# Antibody variants against a DUF2141 protein

The target is a DUF2141 domain-containing protein from Pseudomonadota, possibly one domain of a longer chain. Its modelled site consists mostly of strands and loops, where lysines and arginines lie among hydrophobic side chains.

Target sequence: MVMFKVAMGLMSAGALFASFPAFAHGQEISNDLDRCGASAKGPAVLVDVRGFAAPTGNVRVQSYPATKSAWLAKGAWLNRIDTTVRPSGGGMRFCVPVPEPGRYAIAVRHDRDGNGKTDISRDGGGFSNNPSISIFNLGKPSVQKAAVNVGPGVTRLTIKLQYM

Starting antibody Fv: VH: QVQLVQSGAEVKKPGASVKVSCKASGYIFTIGYINWVRQAPGQGLEWMGDIDANDGNTQYDKKFQGRVTMTRDTSISTAYMELSRLRSDDTAVYYCARELMILMKPIGMDVWGQGTTVTVSS VL: DIQMTQSPSFLSASVGDRVTITCRASQGIDNDLAWYQQKPEKAPKRLIYAANNLQSGVPSRFSGSGSGTEFTLTISSLQPEDFATYYCQQNESDPSTFGQGTKLEIK

Computed backbone of the complex, before any changes:
Amino acid sequence: MVMFKVAMGLMSAGALFASFPAFAHGQEISNDLDRCGASAKGPAVLVDVRGFAAPTGNVRVQSYPATKSAWLAKGAWLNRIDTTVRPSGGGMRFCVPVPEPGRYAIAVRHDRDGNGKTDISRDGGGFSNNPSISIFNLGKPSVQKAAVNVGPGVTRLTIKLQYM
Amino acid sequence: QVQLVQSGAEVKKPGASVKVSCKASGYIFTIGYINWVRQAPGQGLEWMGDIDANDGNTQYDKKFQGRVTMTRDTSISTAYMELSRLRSDDTAVYYCARELMILMKPIGMDVWGQGTTVTVSS
Amino acid sequence: DIQMTQSPSFLSASVGDRVTITCRASQGIDNDLAWYQQKPEKAPKRLIYAANNLQSGVPSRFSGSGSGTEFTLTISSLQPEDFATYYCQQNESDPSTFGQGTKLEIK
Repeated sequence: MVMFKVAMGLMSAGALFASFPAFAHGQEISNDLDRCGASAKGPAVLVDVRGFAAPTGNVRVQSYPATKSAWLAKGAWLNRIDTTVRPSGGGMRFCVPVPEPGRYAIAVRHDRDGNGKTDISRDGGGFSNNPSISIFNLGKPSVQKAAVNVGPGVTRLTIKLQYM
Repeated sequence: QVQLVQSGAEVKKPGASVKVSCKASGYIFTIGYINWVRQAPGQGLEWMGDIDANDGNTQYDKKFQGRVTMTRDTSISTAYMELSRLRSDDTAVYYCARELMILMKPIGMDVWGQGTTVTVSS
Repeated sequence: DIQMTQSPSFLSASVGDRVTITCRASQGIDNDLAWYQQKPEKAPKRLIYAANNLQSGVPSRFSGSGSGTEFTLTISSLQPEDFATYYCQQNESDPSTFGQGTKLEIK
């Protein structure tokens, strides 16, 4: 379930709004690979990201509920991992917990900003199930193409970065 | 020729509502967002909200939350913005503008409608 | 909300001058910033997106730079048709916000 991020300026009497951290949207998390290890305690996706065009810049991994309304919508991602690109063995691995078994989709962006300039045509992207990225879909494939079933344990997948 | 064409000027009394249309042509309407931006006389640009043309999901500036409704009809490639309980300080030019997202990155508003003048006077 | 502050609010310059307009964000926005030109009684026109990417069809005398919280729009050799008001806009987070504008007058 996707929940809105709620800004709490002033609480009114009798109405308490709380962010629920385990299943709230818009959560920035660290890349804790132990949570996808052999003794993982709950559903998660171990994402193996491959095909970095350069060993520089930043990579962002975001999880989404696999619904049309949430897929790639501003503010609708569940968890986000941001880290410096440091490939090992041809890639980088990410552990993305999900709140419960269900259908999700994963999006990855490589921001190659290693020389002080940003050029969207040089940046890379990738999605679960590796649907193609082109100028015709502007890097926004349908959720049906990206959706994966995540069971109660760790689901493994490989995402290959594509550059336009 | 990517184009956004808006409905014509409106004169309204305080307390009324206005609904502005924005018809898109020259591109696949469902690939982008339609933003609504207004500009009061002599003032700057004020973002009101946007709508994802594909699924109808909206985001509104809190200033307009509860008074604005943004919708779209994909069968005729048209977006709508309705502002209710109008007051004199809602007098402005209202623009629709397309925003694309490339590689999950919004790139701003590349195509704008011609604007719709809404005058609210008693 | 992220506030965008432009400087200067008004600028008068001669044809051929190099003009720089700055925009400061109240918090980091990566490079999620666009620049717009608006002439009187016309809709805005996007010049620059993602801080430094020039829109197709915009003259090469326009350029953008910056990341994080400080951004600049530069016109390298001012032309008479550059008389306009210029706005920056962030789209890193909702609500998207505009700077207050810079009115550029040509002497």

All structures and binding outcomes here are computer predictions, not measurements. Numbering runs sequentially along each chain, without an antibody numbering scheme. Antibody residues are marked VH or VL, and unmarked residues belong to the target.

In the starting design, which serves as the first lead, CDR-H3 lies against Leu72, Ile120, Phe127 and Leu138, while acidic VH residues pair with Lys74 and Lys140.

## 1. VL D30S and VL N91P

Q: Should VL D30S and VL N91P go into affinity maturation?

A: No; together they are predicted to undermine binding, so the lead stays. VL Asp30 in CDR-L1 grazes Arg60, and VL Asn91 in CDR-L3 grazes Lys74, but the variant cannot be placed reliably. Losing a charge near arginine or constraining a loop with proline could each hurt, and neither mutation is tested alone.

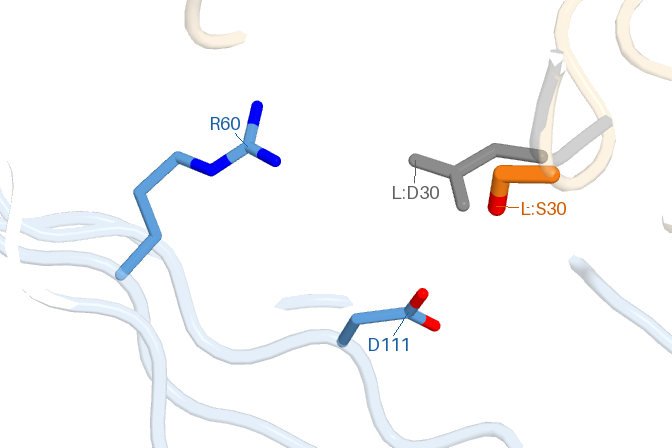
VL D30S is overlaid on the earlier pose, with the old side chain gray, the new one orange, and target Arg60 and Asp111 blue. The close-ups each come from a single predicted structure, whose polar contacts are dashed; a bond that most other predictions lack is treated as absent in the text.

## 2. VH I107L

Q: Does VH I107L make the association less stable?

A: No, the predicted association becomes more stable, and this variant becomes the current lead. In CDR-H3, isoleucine scarcely reaches Ile120, whereas leucine packs against it. Moving the branch outward probably improves the hydrophobic fit. Elsewhere, VL Asp30 gains a salt bridge to Arg80, VH Asp50 loses one to Lys74, and VL Asn53 loses its hydrogen bond to the Thr118 backbone.

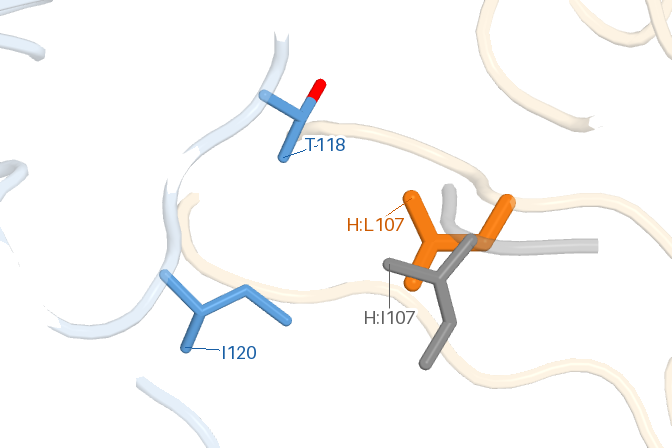
VH I107L is shown with target Thr118 and Ile120.

## 3. VH M104D

Q: How would you characterise the effect of VH M104D?

A: Strongly unfavourable: predicted binding suffers greatly, and the mutation is dropped. VH Met104 in CDR-H3 nestles against Leu72, Ala107, Val108, Arg109 and Phe127. With aspartate, no dependable pose emerges. A short, charged side chain probably cannot fill this largely nonpolar pocket and is costly to strip of water, even beside an arginine.

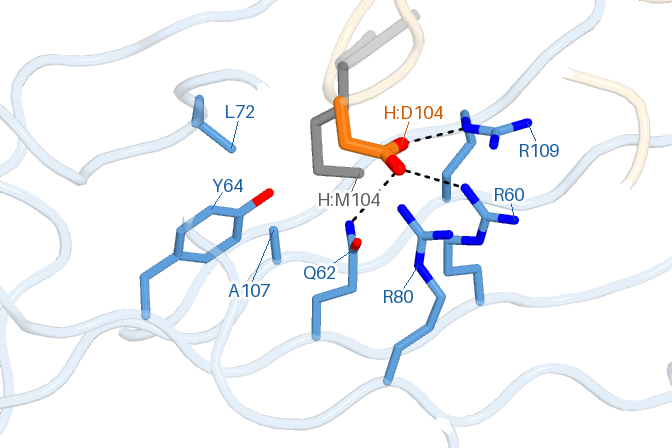
VH M104D appears among target residues including Leu72, Ala107 and Arg109.

## 4. VH N57V and VH M101W

Q: Does the variant with VH N57V and VH M101W outperform the current lead?

A: No, they are predicted to perform alike, and neither mutation is kept. In CDR-H2, VH Val57 rests on Lys68 and Ser69, which asparagine only brushes. In CDR-H3, VH Trp101 retains methionine's contacts with Leu72 and Lys140 and adds Gly139. Nearby, VH Met104 trades Leu72 and Phe127 for Arg60 and Gln62, so gains and losses may cancel.

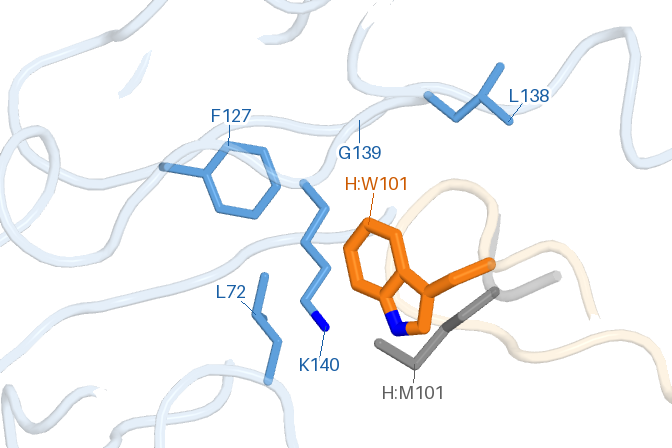
VH M101W is shown with target Leu72, Phe127, Leu138, Gly139 and Lys140.

## 5. VH L103M

Q: Does VH L103M make this a better or a worse binder?

A: A worse binder, by prediction, so leucine stays. VH Leu103 in CDR-H3 contacts Asp123, Gly124 and Met164, and its backbone hydrogen-bonds to Arg109 and the Leu138 backbone. Methionine reaches Ile133 but gives up Asp123 and the Arg109 bond. VH Lys105 also ends up near the like-charged Arg109, and VL Asp30 loses its Arg80 bridge. Leucine's branched shape may seat the loop better.

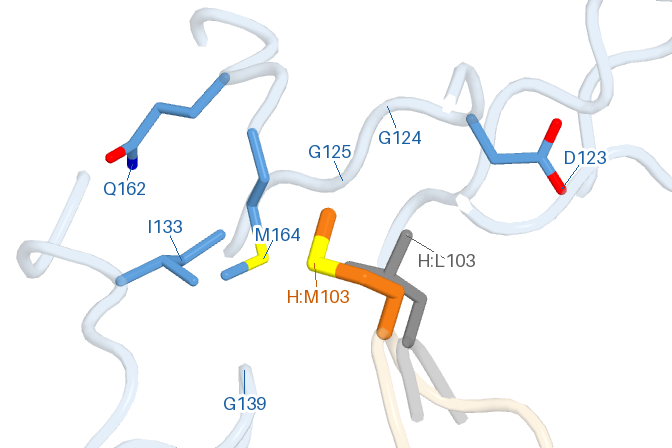
VH L103M appears with target residues including Asp123, Gly124, Ile133 and Met164.

## 6. VH M104K

Q: Were the binder to carry VH M104K, how would it fare?

A: It is predicted to fare far worse than the current lead, which stands. Methionine's packing around Leu72, Ala107 and Phe127 gives way to an uncertain pose. Lysine is similarly long but would bring positive charge beside Arg109. Since aspartate also fails, this position probably needs an uncharged, hydrophobic side chain.

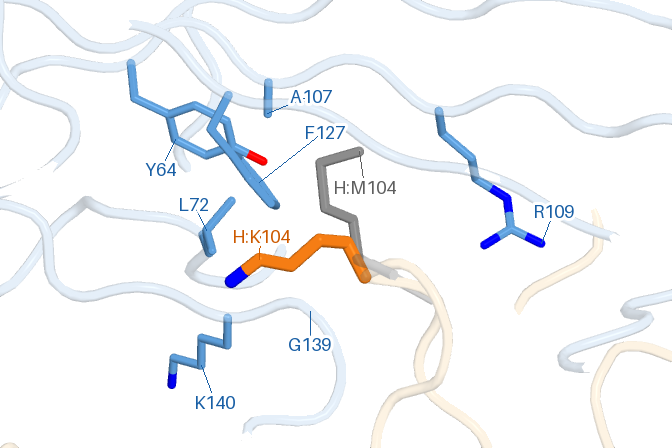
VH M104K is overlaid on the earlier pose near target Leu72, Ala107, Arg109 and Phe127.

## 7. VH M101I

Q: Should VH M101I go into affinity maturation?

A: Yes; it is predicted to boost binding and joins VH I107L in the current lead. Methionine lies against Leu72 and Lys140, whereas isoleucine only skims Lys74 and Leu138, and VH Met104 loses touch with Val108. These contacts do not explain the gain. Possibly a β-branched residue steadies CDR-H3.

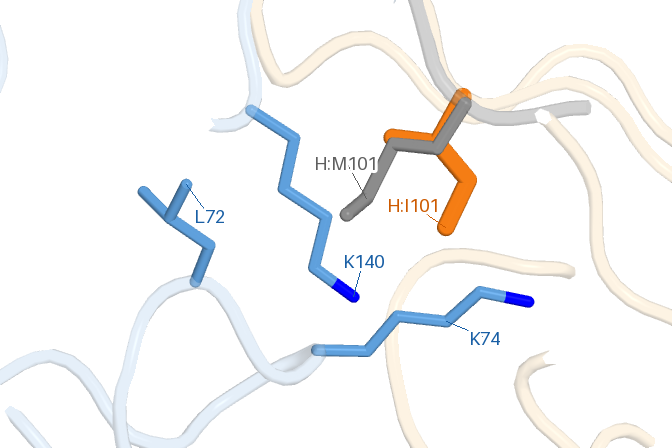
VH M101I is shown with target Leu72, Lys74 and Lys140.

## 8. VH Y33I

Q: Does VH Y33I destabilise the association?

A: No, computed stability is about the same, and the lead is unchanged. VH Tyr33 in CDR-H1 hydrogen-bonds to Lys140, while isoleucine makes no lasting target contact. VH Pro106 also leaves Lys74. The hydrogen bond appears dispensable, perhaps because water can replace it.

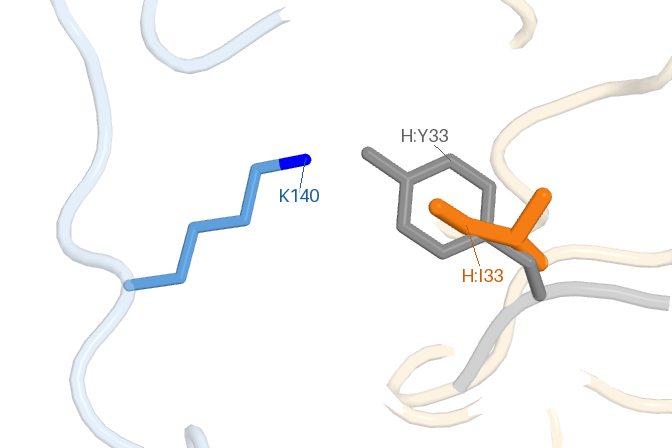
VH Y33I appears with target Lys140.

## 9. VL N52S

Q: What is the effect of VL N52S on binding?

A: Neutral: predicted binding is essentially unaltered, so asparagine remains. VL Asn52 in CDR-L2 leans on Lys117, while the smaller serine just brushes Gly116 and Lys117. VH Lys105 shifts from Arg109 to Thr118. This edge of the interface seems tolerant.

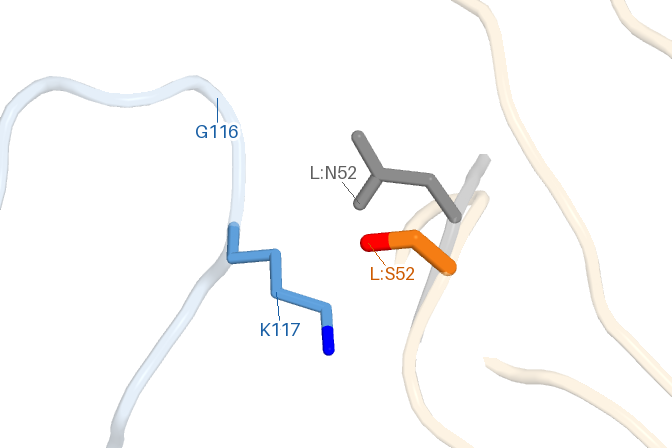
VL N52S is shown with target Gly116 and Lys117.

## 10. VL Q27Y

Q: Does the VL Q27Y variant outperform the current lead?

A: No, their modelled binding is alike, and the mutation is set aside. In CDR-L1, tyrosine packs against His25, which glutamine hardly reaches, and VL Asp30 no longer sits close to the like-charged Glu28. These changes may be too peripheral to matter.

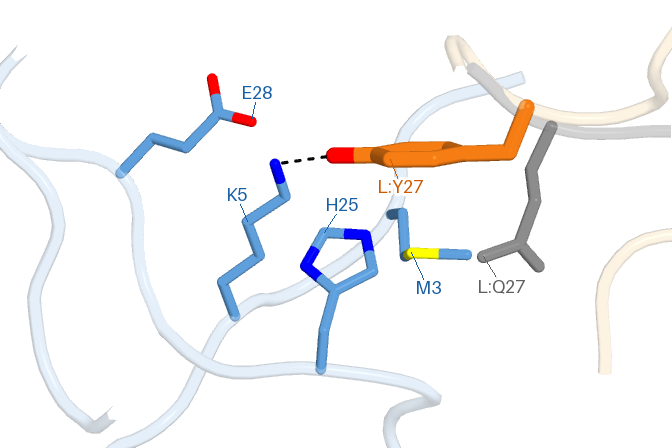
VL Q27Y appears with target Met3, Lys5, His25 and Glu28.

## 11. VH N57S and VL D94N

Q: Do VH N57S and VL D94N make a better or a worse binder?

A: A better binder, by prediction, and both enter the current lead. VH Ser57 settles against Lys68, and VL Asn94 in CDR-L3 against Lys74, where their predecessors make only glancing contact. VL Asp30 also separates from Glu28. Closer packing may outweigh the loss of an acid near lysine, but neither mutation can be credited alone.

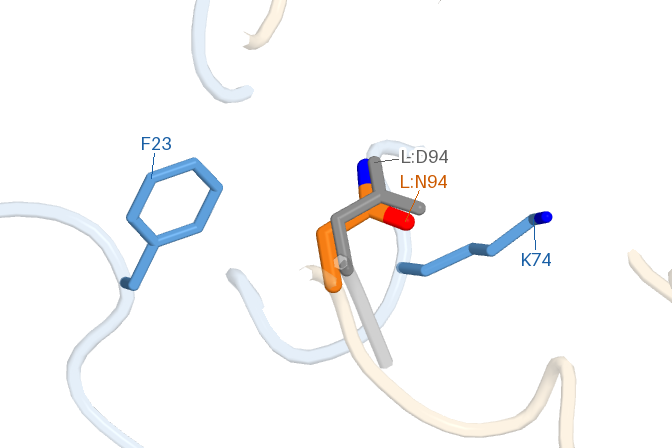
VL D94N is shown with target Phe23 and Lys74.

## 12. VH L100R

Q: Were the binder to carry VH L100R, how would it compare?

A: It is expected to be on par with the current lead, so leucine stays. Both side chains contact Leu138 from CDR-H3, although VH Leu107 loses its Ile120 packing in the variant. Arginine's aliphatic stem may stand in for leucine while its charge stays solvated.

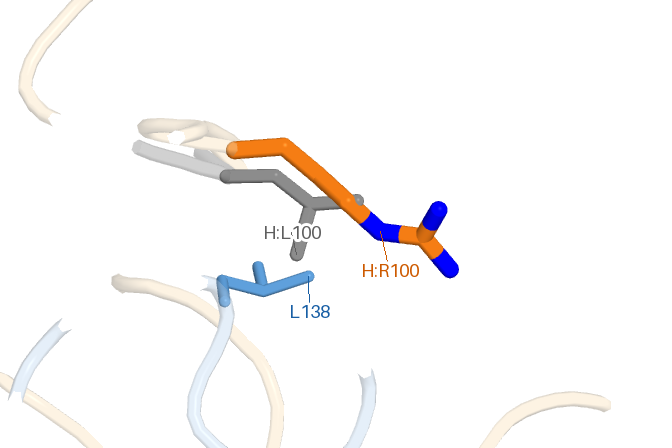
VH L100R appears with target Leu138.

## 13. VL N91W

Q: Should VL N91W go into affinity maturation?

A: No; it is predicted to undermine binding severely and is dropped. Asparagine lightly touches Lys74, while tryptophan finds no consistent partner on the target. VL Asn94 leaves Lys74, and VH Asp55 loses its backbone hydrogen bond to Lys68. VL Glu92 nears the like-charged Glu28, although VH Asp50 regains its Lys74 bridge. The bulky ring may displace neighbouring loops.

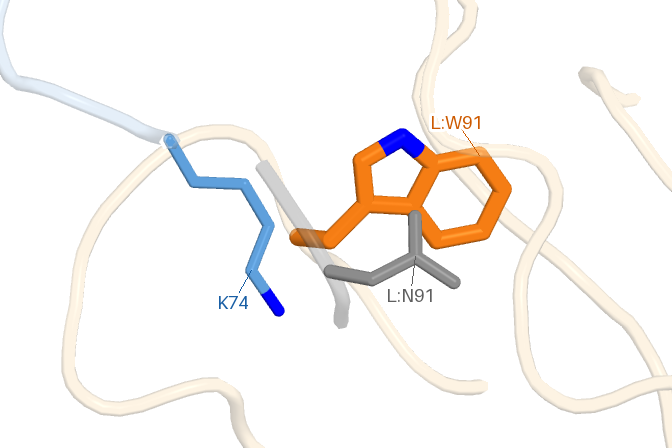
VL N91W is shown with target Lys74.

## 14. VH D55E

Q: Does VH D55E make the association less stable?

A: No, predicted stability is about the same, and aspartate is retained. In CDR-H2, both residues lie against Lys68, but the longer glutamate swaps a backbone hydrogen bond for a salt bridge. Meanwhile, VH Tyr33 loses its Lys140 bond, and VH Met104 exchanges Phe127 for Arg60 and Val108. These changes may offset one another.

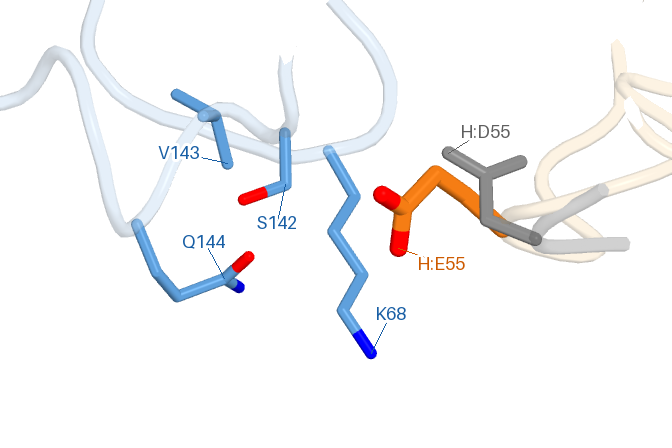
VH D55E appears with target Lys68, Ser142, Val143 and Gln144.

## What the target wants from a binder

The best design carries VH N57S, VH M101I, VH I107L and VL D94N. It is predicted to bind far better than the start, with moderate confidence in the modelled interface.

Final design: VH: QVQLVQSGAEVKKPGASVKVSCKASGYIFTIGYINWVRQAPGQGLEWMGDIDANDGSTQYDKKFQGRVTMTRDTSISTAYMELSRLRSDDTAVYYCARELIILMKPLGMDVWGQGTTVTVSS VL: DIQMTQSPSFLSASVGDRVTITCRASQGIDNDLAWYQQKPEKAPKRLIYAANNLQSGVPSRFSGSGSGTEFTLTISSLQPEDFATYYCQQNESNPSTFGQGTKLEIK

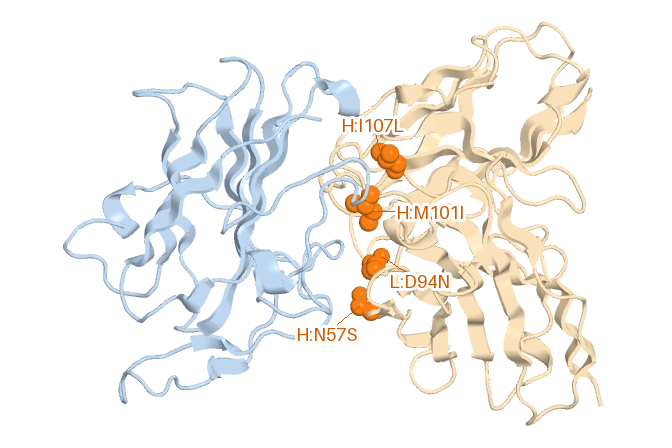
The whole complex shows the target in pale blue, the binder in pale orange, and side chains that differ from the start as orange spheres.

The predictions favour a hydrophobic CDR-H3 with specific shapes. VH Met104 fills the pocket formed by Leu72, Ala107, Arg109 and Phe127. VH Leu103 combines packing with backbone hydrogen bonds, and VH Leu107 meets Ile120. Isoleucine is preferred at VH 101 despite making little contact.

Around this core, acidic residues meet basic ones: VH Asp52 pairs with Lys140, VH Glu99 with Lys74, VL Asp30 with Arg60 and Arg80, and VL Glu92 with Arg80, though none is tested alone. Small, neutral polar residues at VH 57 and VL 94 are favoured as a pair.

The predictions argue most strongly against either charge at VH 104 and tryptophan at VL 91. They also disfavour methionine at VH 103 and the combination of VL D30S with VL N91P. Extra contacts at the rim do not necessarily improve predicted binding.